Student: The target is the cupin type-1 domain of pistachio vicilin Pis v 3.0101: TFNLFKKDPSQSNNYGQLFESEFKDYPPLQELDIMVSYVNITKGGMSGPFYNSRATKIAIVVSGEGRLEIACPHLSSSKNSGQEKSGPSYKKLSSSIRTDSVFVVPAGHPFVTVASGNQNLEILCFEVNAEGNIRYTLAGKKNIIEVMEKEAKELAFKTKGEEV

The starting binder is this nanobody: QVQLVESGGGVVQPGRSLRLSCAASGFIFSVFDMGWYRQAPGKQRELVAYIDSAGIDIRYADSVKGRFTISRDNSKNTMYLQMNSLKPEDTAVYYCARKPPFSELYDYWGQGTQVTVSS

Structure prediction before any mutation:
């Protein structure tokens, strides 16, 4: 077996922690191409917006409550029974989520999870199609996913004042 | 909302027993380790008993070993403390506390229930 919480969090700041498995932690995950993660989002904070390049996320809320918002082109692309498709919309789906809520975020769909102002929001996630997945963070304050791009900062400083 | 509500406290004579209950809501109870703490007047809060999420790893303070039994019923979202052979030194407010799987610290606490052991 493998204990996810014996790993150091991959992100840790004032807005929470993110714990993520790697294939080396538990080789059966590689055989099944699965990543397991746990996110603890501090009250009033959020995780995202971001999208996965390859992985689909299946998630359950294990503590607290909050909101899920997903940018969904698939609502516009669905071809099920004709009467239910009265007008395509590339709409943001917005849901309240609470303990026991289950949700799915397909690859390529930007999403955000926002903790309530009262209590932390804690979510256990399984991502399928995990190998080679890249998380593309889009922006945000009060976010557990910090993108500290050292190379981007160094590039900006170099372009500003460097001379040969 | 995470809530922890203790009950079962009271006033009893030395040598008697009490059973404390902690009703939990707002989280999936079976994911979290739990503990009982107590605080006597003028003293620091101290750990009395710890139980892991599965009810298998159980630990007690030396002062209560053999007299107190912690348990949990994950189907009822409830943790218990059976307190036998009570002594005046056990007089305190007893608190239920939740321990997240990612931390050694307890993050949510109940309001407490008073236990008084006196002749």
């Amino acid at each position: 077996t493998f204990n996810l919480f014996k790993k150091d969090p991959s992100q840790s700041n004032n807005y929470g922690q993110l714990f993520e498995s790697e294939f080396k932690d538990y080789p059966p995950l590689q055989e099944l191409d699965i990543m397991v993660s746990y996110v603890n989002i501090t009250k009033g904070g959020m995780s995202g917006p971001f999208y996965n390049s390859r992985a689909t996320k299946i998630a359950i809320v294990v503590s607290g409550e909050g909101r899920l918002e997903i940018a969904c082109p698939h609502l516009s692309s669905s071809k099920n029974s004709g009467q239910e498709k009265s007008g395509p919309s590339y709409k943001k789906l917005s849901s309240s989520i609470r303990t026991d809520s289950v949700f799915v975020v397909p690859a390529g769909h930007p999403f955000v999870t926002v903790a309530s102002g009262n209590q932390n929001l804690e979510i256990l996630c399984f991502e399928v199609n995990a190998e080679g997945n890249i998380r593309y963070t889009l922006a945000g304050k009060k976010n557990i996913i910090e993108v500290m791009e050292k190379e981007a900062k160094e590039l900006a400083f170099k372009t500003k004042g460097e001379e040969v | 909302q995470v809530q922890l509500v203790e009950s079962g406290g009271g006033v009893v004579q030395p040598g008697r027993s009490l059973r404390l209950s902690c009703a939990a809501s707002g989280f999936i109870f079976s994911v979290f380790d739990m503990g009982w703490y107590r605080q006597a007047p003028g003293k620091q809060r101290e750990l009395v008993a710890y139980i892991d999420s599965a009810g298998i790893d159980i630990r007690y303070a030396d002062s209560v070993k053999g007299r107190f039994t912690i348990s949990r019923d994950n189907s009822k979202n409830t943790m218990y403390l059976q307190m036998n052979s009570l002594k005046p030194e056990d007089t305190a407010v007893y608190y239920c506390a939740r321990k997240p799987p990612f931390s050694e610290l307890y993050d949510y606490w109940g309001q407490g229930t008073q236990v008084t052991v006196s002749s």

How does it sit?

Tutor: All structures and binding changes here are computed predictions, not observations. Numbering runs sequentially along each chain, without an antibody scheme.

In the binder's CDR1, the G26 backbone hydrogen-bonds to target G64 and T99, and F27 rests against target S63. I28 touches target I60 and V62, pairing backbones with the latter, while F32 meets target S63 and E122.

In CDR3, R98 hydrogen-bonds to target S63 and forms a salt bridge with target E122, which also lies near the binder's like-charged D107. P101 touches target F5, and F102 nestles among target F5, Q17, F19, Y38, N40 and E122. Binder V2 and Y108 both contact target Q119.

Student: How do I28->L, A54->S and I58->T together alter recognition of the target?

Tutor: Predicted recognition worsens greatly. Binder I28 normally lies against target I60 and V62, while the two CDR2 positions make no lasting contact. This candidate has no reliable pose, so no single mutation can be blamed.

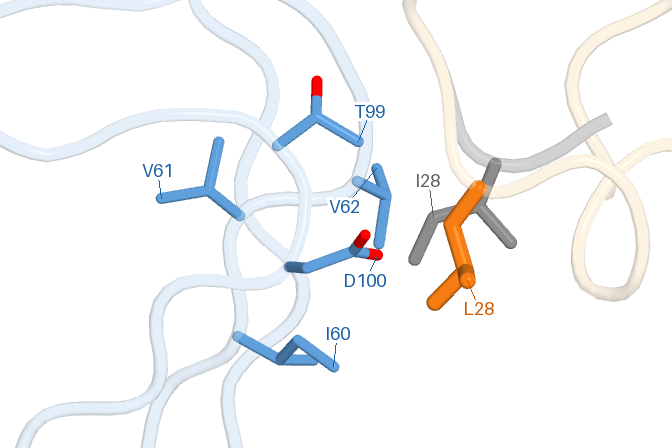
I28->L beside target I60, V61, V62, T99 and D100, with the old side chain gray, the new one orange and target residues blue. The close-ups each come from a single predicted structure, whose polar contacts are dashed; the text counts only contacts that most of the models share.

Student: Is A54->S alone worse at binding than the working design?

Tutor: No, it is predicted to be about equivalent. Serine adds a hydroxyl, but neither residue steadily touches the target. The starting sequence remains the working design.

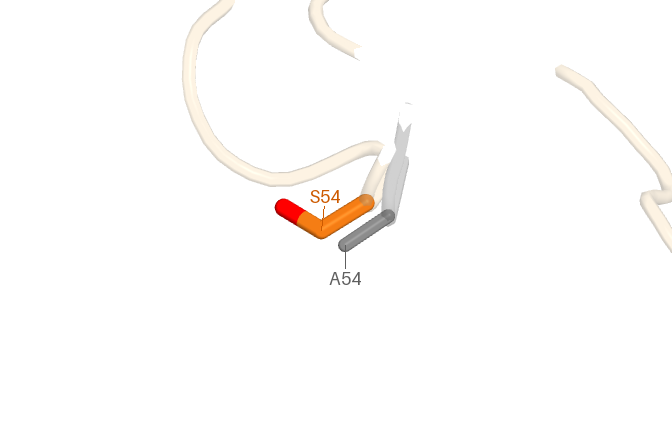
A54->S, with no target residue close enough to draw.

Student: Does I28->T with A54->S improve binding?

Tutor: No, a large regression is predicted, with no dependable pose. Since A54->S alone is neutral, suspicion falls on threonine, which is smaller and more polar than isoleucine and may suit the greasy target I60 and V62 poorly.

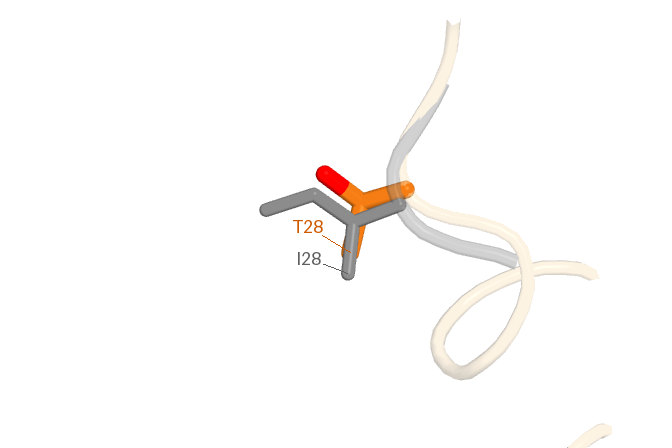
I28->T, with the old binder overlaid on the new pose.

Student: What do G26->T and F27->I do to recognition?

Tutor: It worsens sharply in the prediction, and the binder's placement becomes uncertain. Glycine permits backbone shapes that threonine resists, which may matter for bonding to target G64 and T99. However, the aromatic ring against target S63 disappears too.

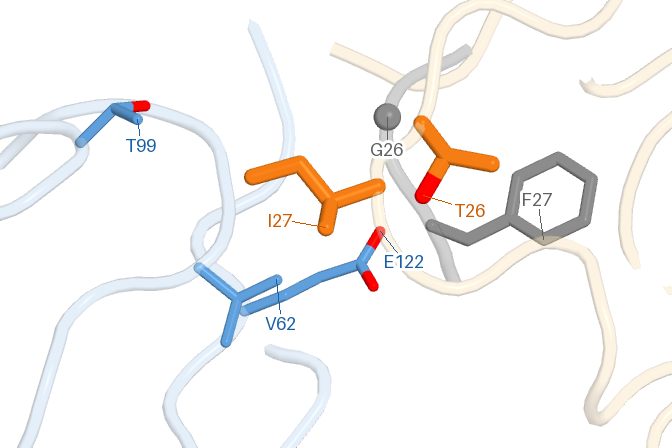
G26->T and F27->I, overlaid on the new pose, with target V62, T99 and E122.

Student: Is the candidate with I28->T and P101->L a worse binder?

Tutor: Yes, it is predicted to be far worse. Both hydrophobic contacts are altered, one with target I60 and V62 and one with target F5, and no convincing pose emerges. That fits threonine being unsuitable, without isolating it.

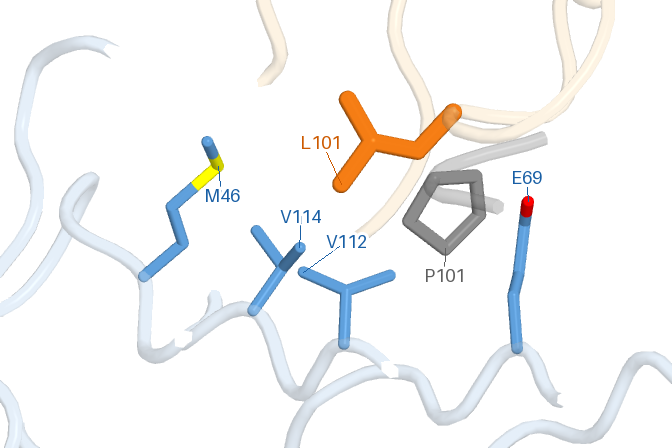
P101->L, overlaid on the new pose, with target M46, E69, V112 and V114.

Student: Is L105->T an improvement?

Tutor: No, predicted binding regresses and the pose becomes unreliable. This CDR3 leucine has no steady partner on the target, so the contacts do not explain the loss.

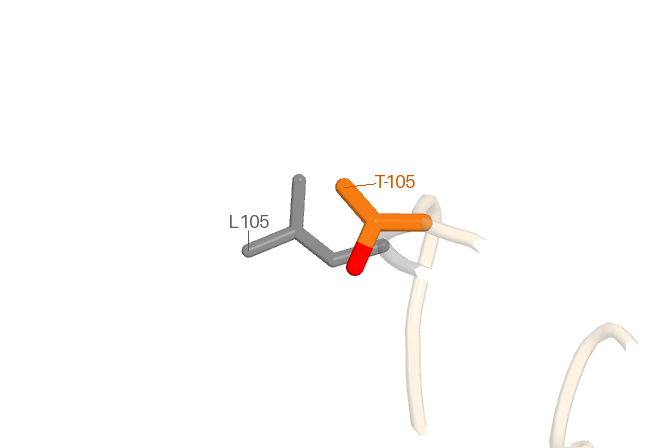
L105->T, with no target residue within drawing range.

Student: How does recognition respond to S53->F with P101->L?

Tutor: Modelled recognition becomes much worse, with no trustworthy pose. Binder S53 has no lasting contact, whereas P101 touches target F5. Added bulk in CDR2 or lost proline rigidity in CDR3 could contribute in this combination.

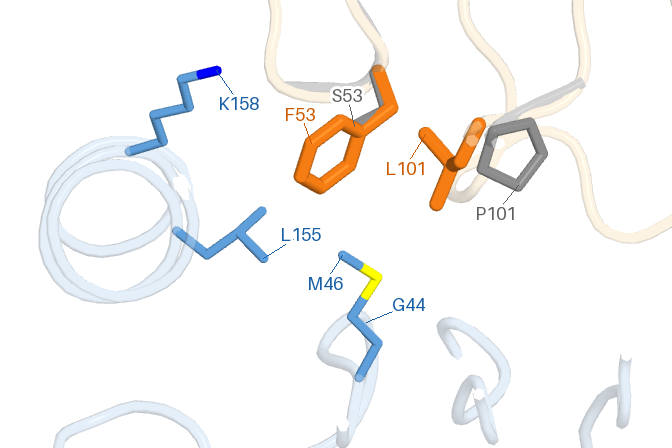
S53->F and P101->L, overlaid on the new pose, with target G44, M46, L155 and K158.

Student: Is binding worse with F32->L and R98->T?

Tutor: Yes, far worse by prediction, and the placement is unresolved. Both original residues engage target S63 and E122. Leucine lacks the ring and threonine cannot form the salt bridge, so either loss could matter.

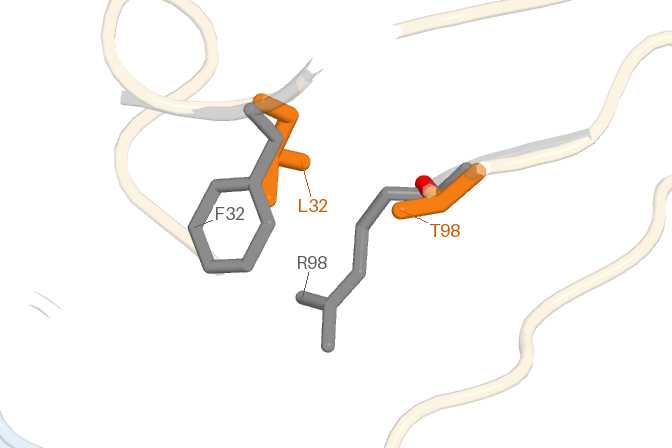
F32->L and R98->T, with the old binder overlaid on the new pose.

Student: Do R98->Q and Y108->T improve binding?

Tutor: No, the computed result is a large regression without a clear pose. Glutamine can hydrogen-bond but offers target E122 no positive charge, and threonine removes the ring lying against target Q119. Their effects cannot be separated.

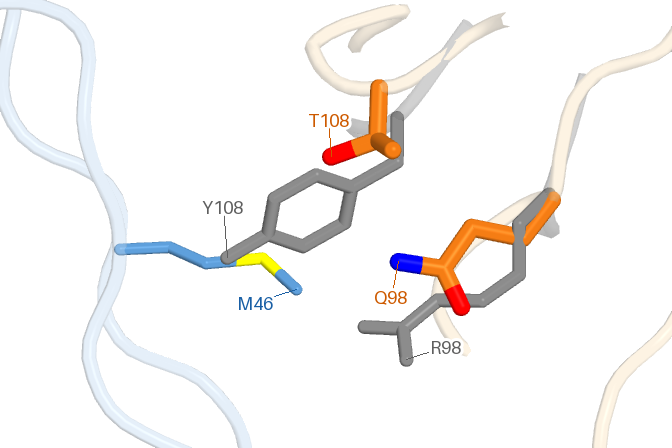
R98->Q and Y108->T, overlaid on the new pose, with target M46.

Student: How do I28->L, P101->L and S103->G alter recognition?

Tutor: Predicted recognition improves, and all three enter the working design. Binder L28 keeps the backbone bond and packing with target V62, trading target I60 for T99. L101 reaches target Y38 as well as F5, plausibly because its longer hydrophobic side chain suits those rings. G103, like the serine, has no steady contact, and binder F102 loses its contact with target E122.

Both leucines also appear in much poorer candidates, so context seems to matter. Perhaps glycine lets CDR3 accommodate L101, but nothing isolates that.

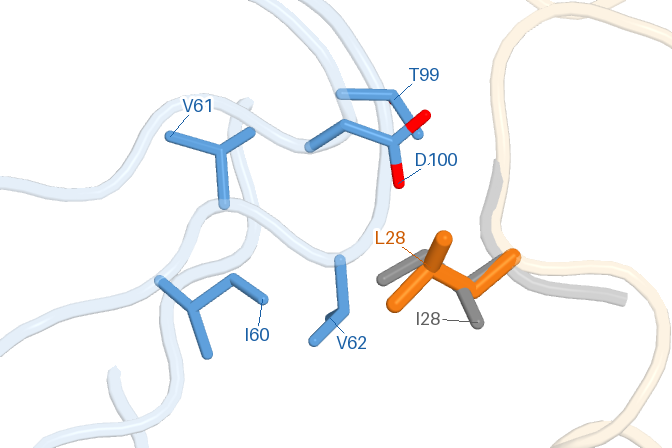
I28->L beside target I60, V61, V62, T99 and D100.

Student: Is adding I58->T worse than this working design?

Tutor: No, expected binding is about equivalent, and the mutation is left out. Neither residue holds onto the target, though binder Y108 loses its contact with target Q119.

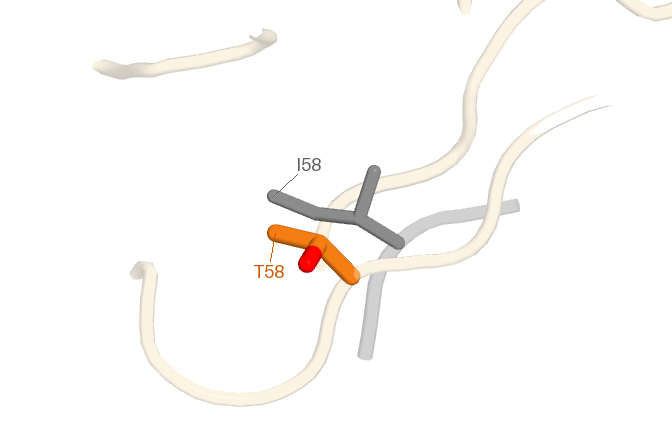
I58->T, with no target residue near enough to show.

Student: Do I56->D and P100->S bring an improvement?

Tutor: No, a slight regression is predicted. Neither position steadily contacts the target, before or after. Elsewhere, binder Q1 trades packing against target Q119 for a backbone hydrogen bond to it and a contact with target E65. Binder F102 loses target Y38, which might account for the dip.

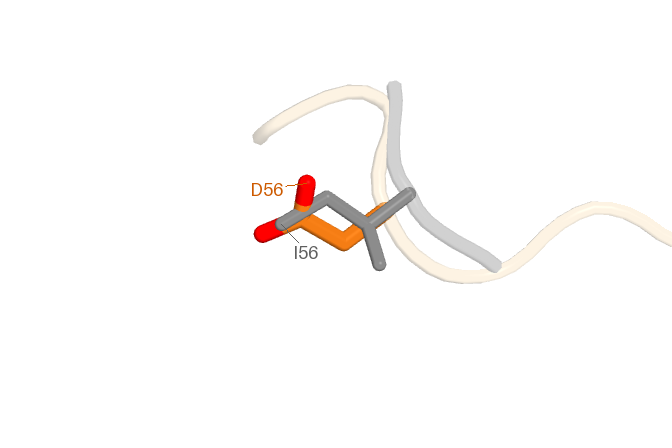
I56->D, with no target residue within drawing range.

Student: How do F27->P and R98->L affect recognition?

Tutor: It is predicted to worsen greatly, leaving no credible pose. Proline removes the ring against target S63 and constrains the CDR1 backbone, while leucine cannot reproduce arginine's bonds to target S63 and E122. Either could be responsible.

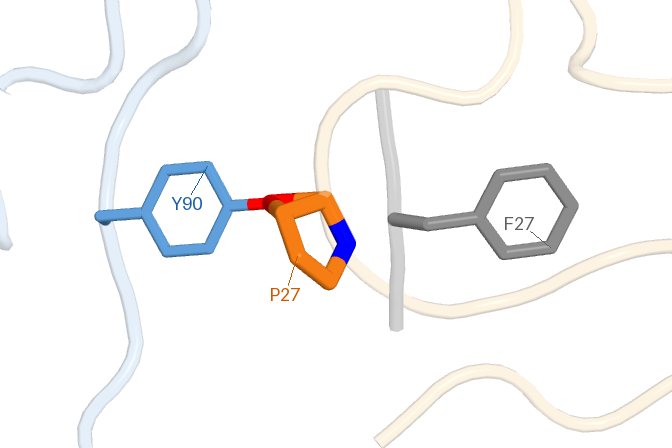
F27->P, overlaid on the new pose, with target Y90.

Student: Is the candidate with I58->T and L105->E worse?

Tutor: No, its predicted binding is slightly better, so both join the working design. Neither position has a steady target contact before or after. I58->T alone is neutral, which points to the glutamate or the pairing, but the contacts offer no explanation.

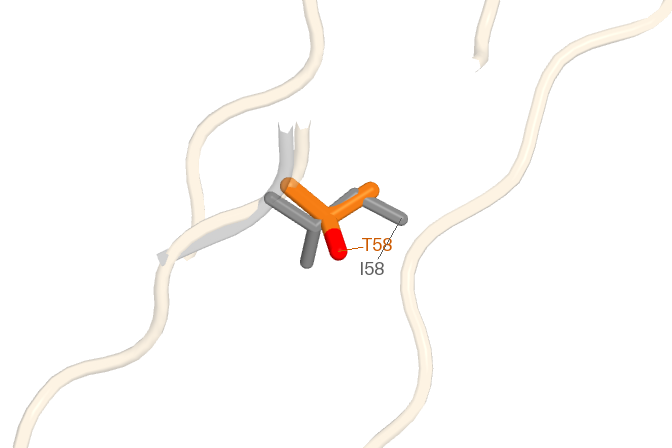
I58->T, with no target residue close enough to draw.

Student: Does reverting with L28->I, L101->P and G103->S improve binding?

Tutor: No, a large regression is predicted. Binder residue 28 swaps target T99 for I60, and residue 101 loses target Y38. Binder G26 loses its bond to target G64, while Q1 and F102 lose packing with target Q119 and Q17 respectively. Binder F32 regains target S63 and E122, and F102 regains the latter, apparently without compensating.

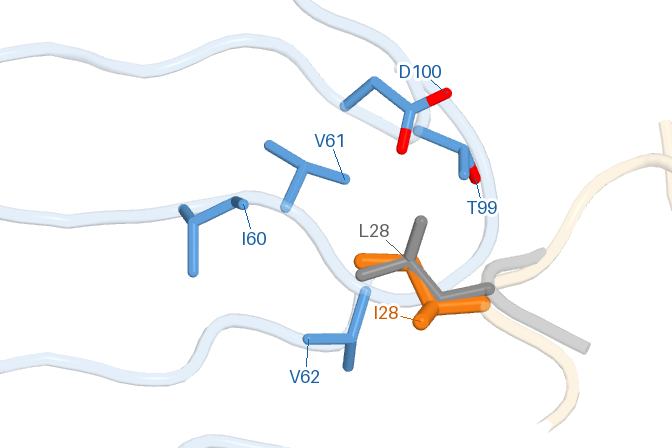
L28->I beside target I60, V61, V62, T99 and D100.

Student: How does P100->Q alter recognition?

Tutor: Modelled recognition improves slightly, and the working design keeps it. Neither proline nor glutamine steadily touches the target. A freer backbone beside binder L101 and F102 might help, though that is conjecture, and serine here, paired with I56->D, brings no gain.

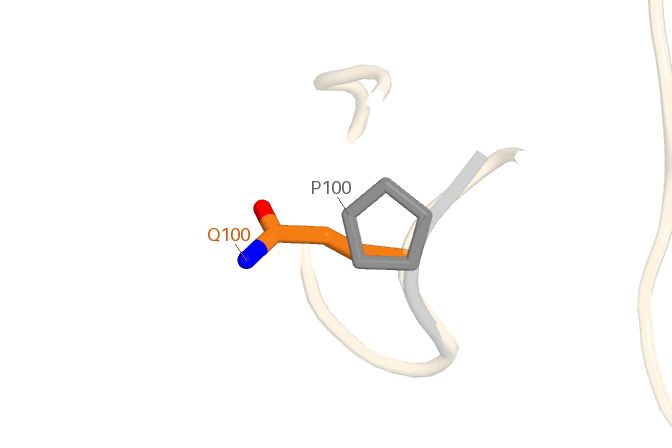
P100->Q, with no target residue near enough to show.

Student: Is binding worse with L28->I, F32->N and F102->N?

Tutor: Yes, it is predicted to be far worse, with no settled pose. In the working design, L28 touches target I60, V62 and T99, F32 only grazes the surface, and F102 lies among target F5, Q17, F19, Y38 and N40. Small, polar asparagine probably fills that largely aromatic patch poorly, though all three mutations could contribute.

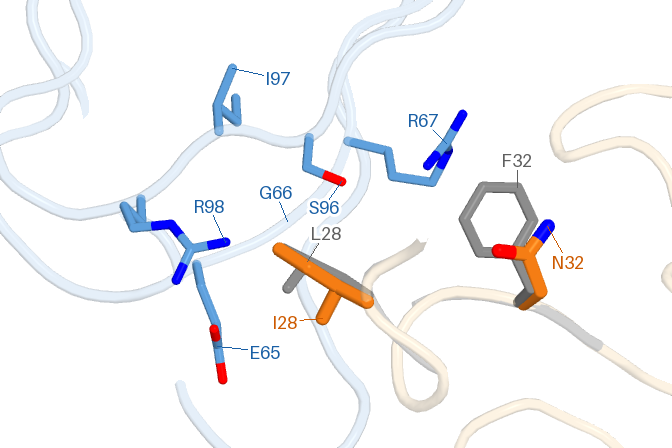
L28->I and F32->N, overlaid on the new pose, with target E65, G66, R67, S96, I97 and R98.

Student: Which design comes out best overall?

Tutor: The one carrying I28->L, I58->T, P100->Q, P101->L, S103->G and L105->E: QVQLVESGGGVVQPGRSLRLSCAASGFLFSVFDMGWYRQAPGKQRELVAYIDSAGIDTRYADSVKGRFTISRDNSKNTMYLQMNSLKPEDTAVYYCARKQLFGEEYDYWGQGTQVTVSS

Its predicted binding is far better than the starting design's, with moderate confidence in the interface.

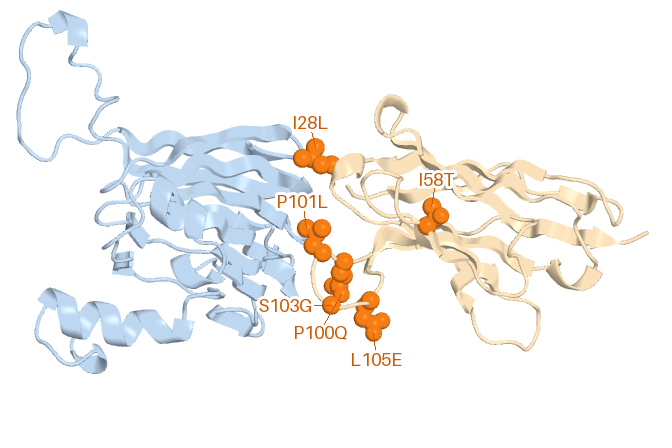
The whole final complex, with the target pale blue, the binder pale orange and side chains that differ from the start as orange spheres.

Student: What does this target want from a binder?

Tutor: The predictions favor a CDR1 whose backbone bonds to target V62, G64 and T99, with glycine at binder position 26, phenylalanine at 27 and a hydrophobic side chain at 28. In CDR3, they favor positive R98 facing target S63 and E122, with hydrophobic L101 and aromatic F102 against the patch around target F5 and Y38.

Binder L28, L101 and G103 are supported as a set, while Q100 and the pairing of T58 with E105 add small gains without steady contacts. The predictions argue against polar replacements at binder positions 28 and 102, disturbing G26 and F27, or removing the charge of R98, although each warning comes from candidates carrying several mutations.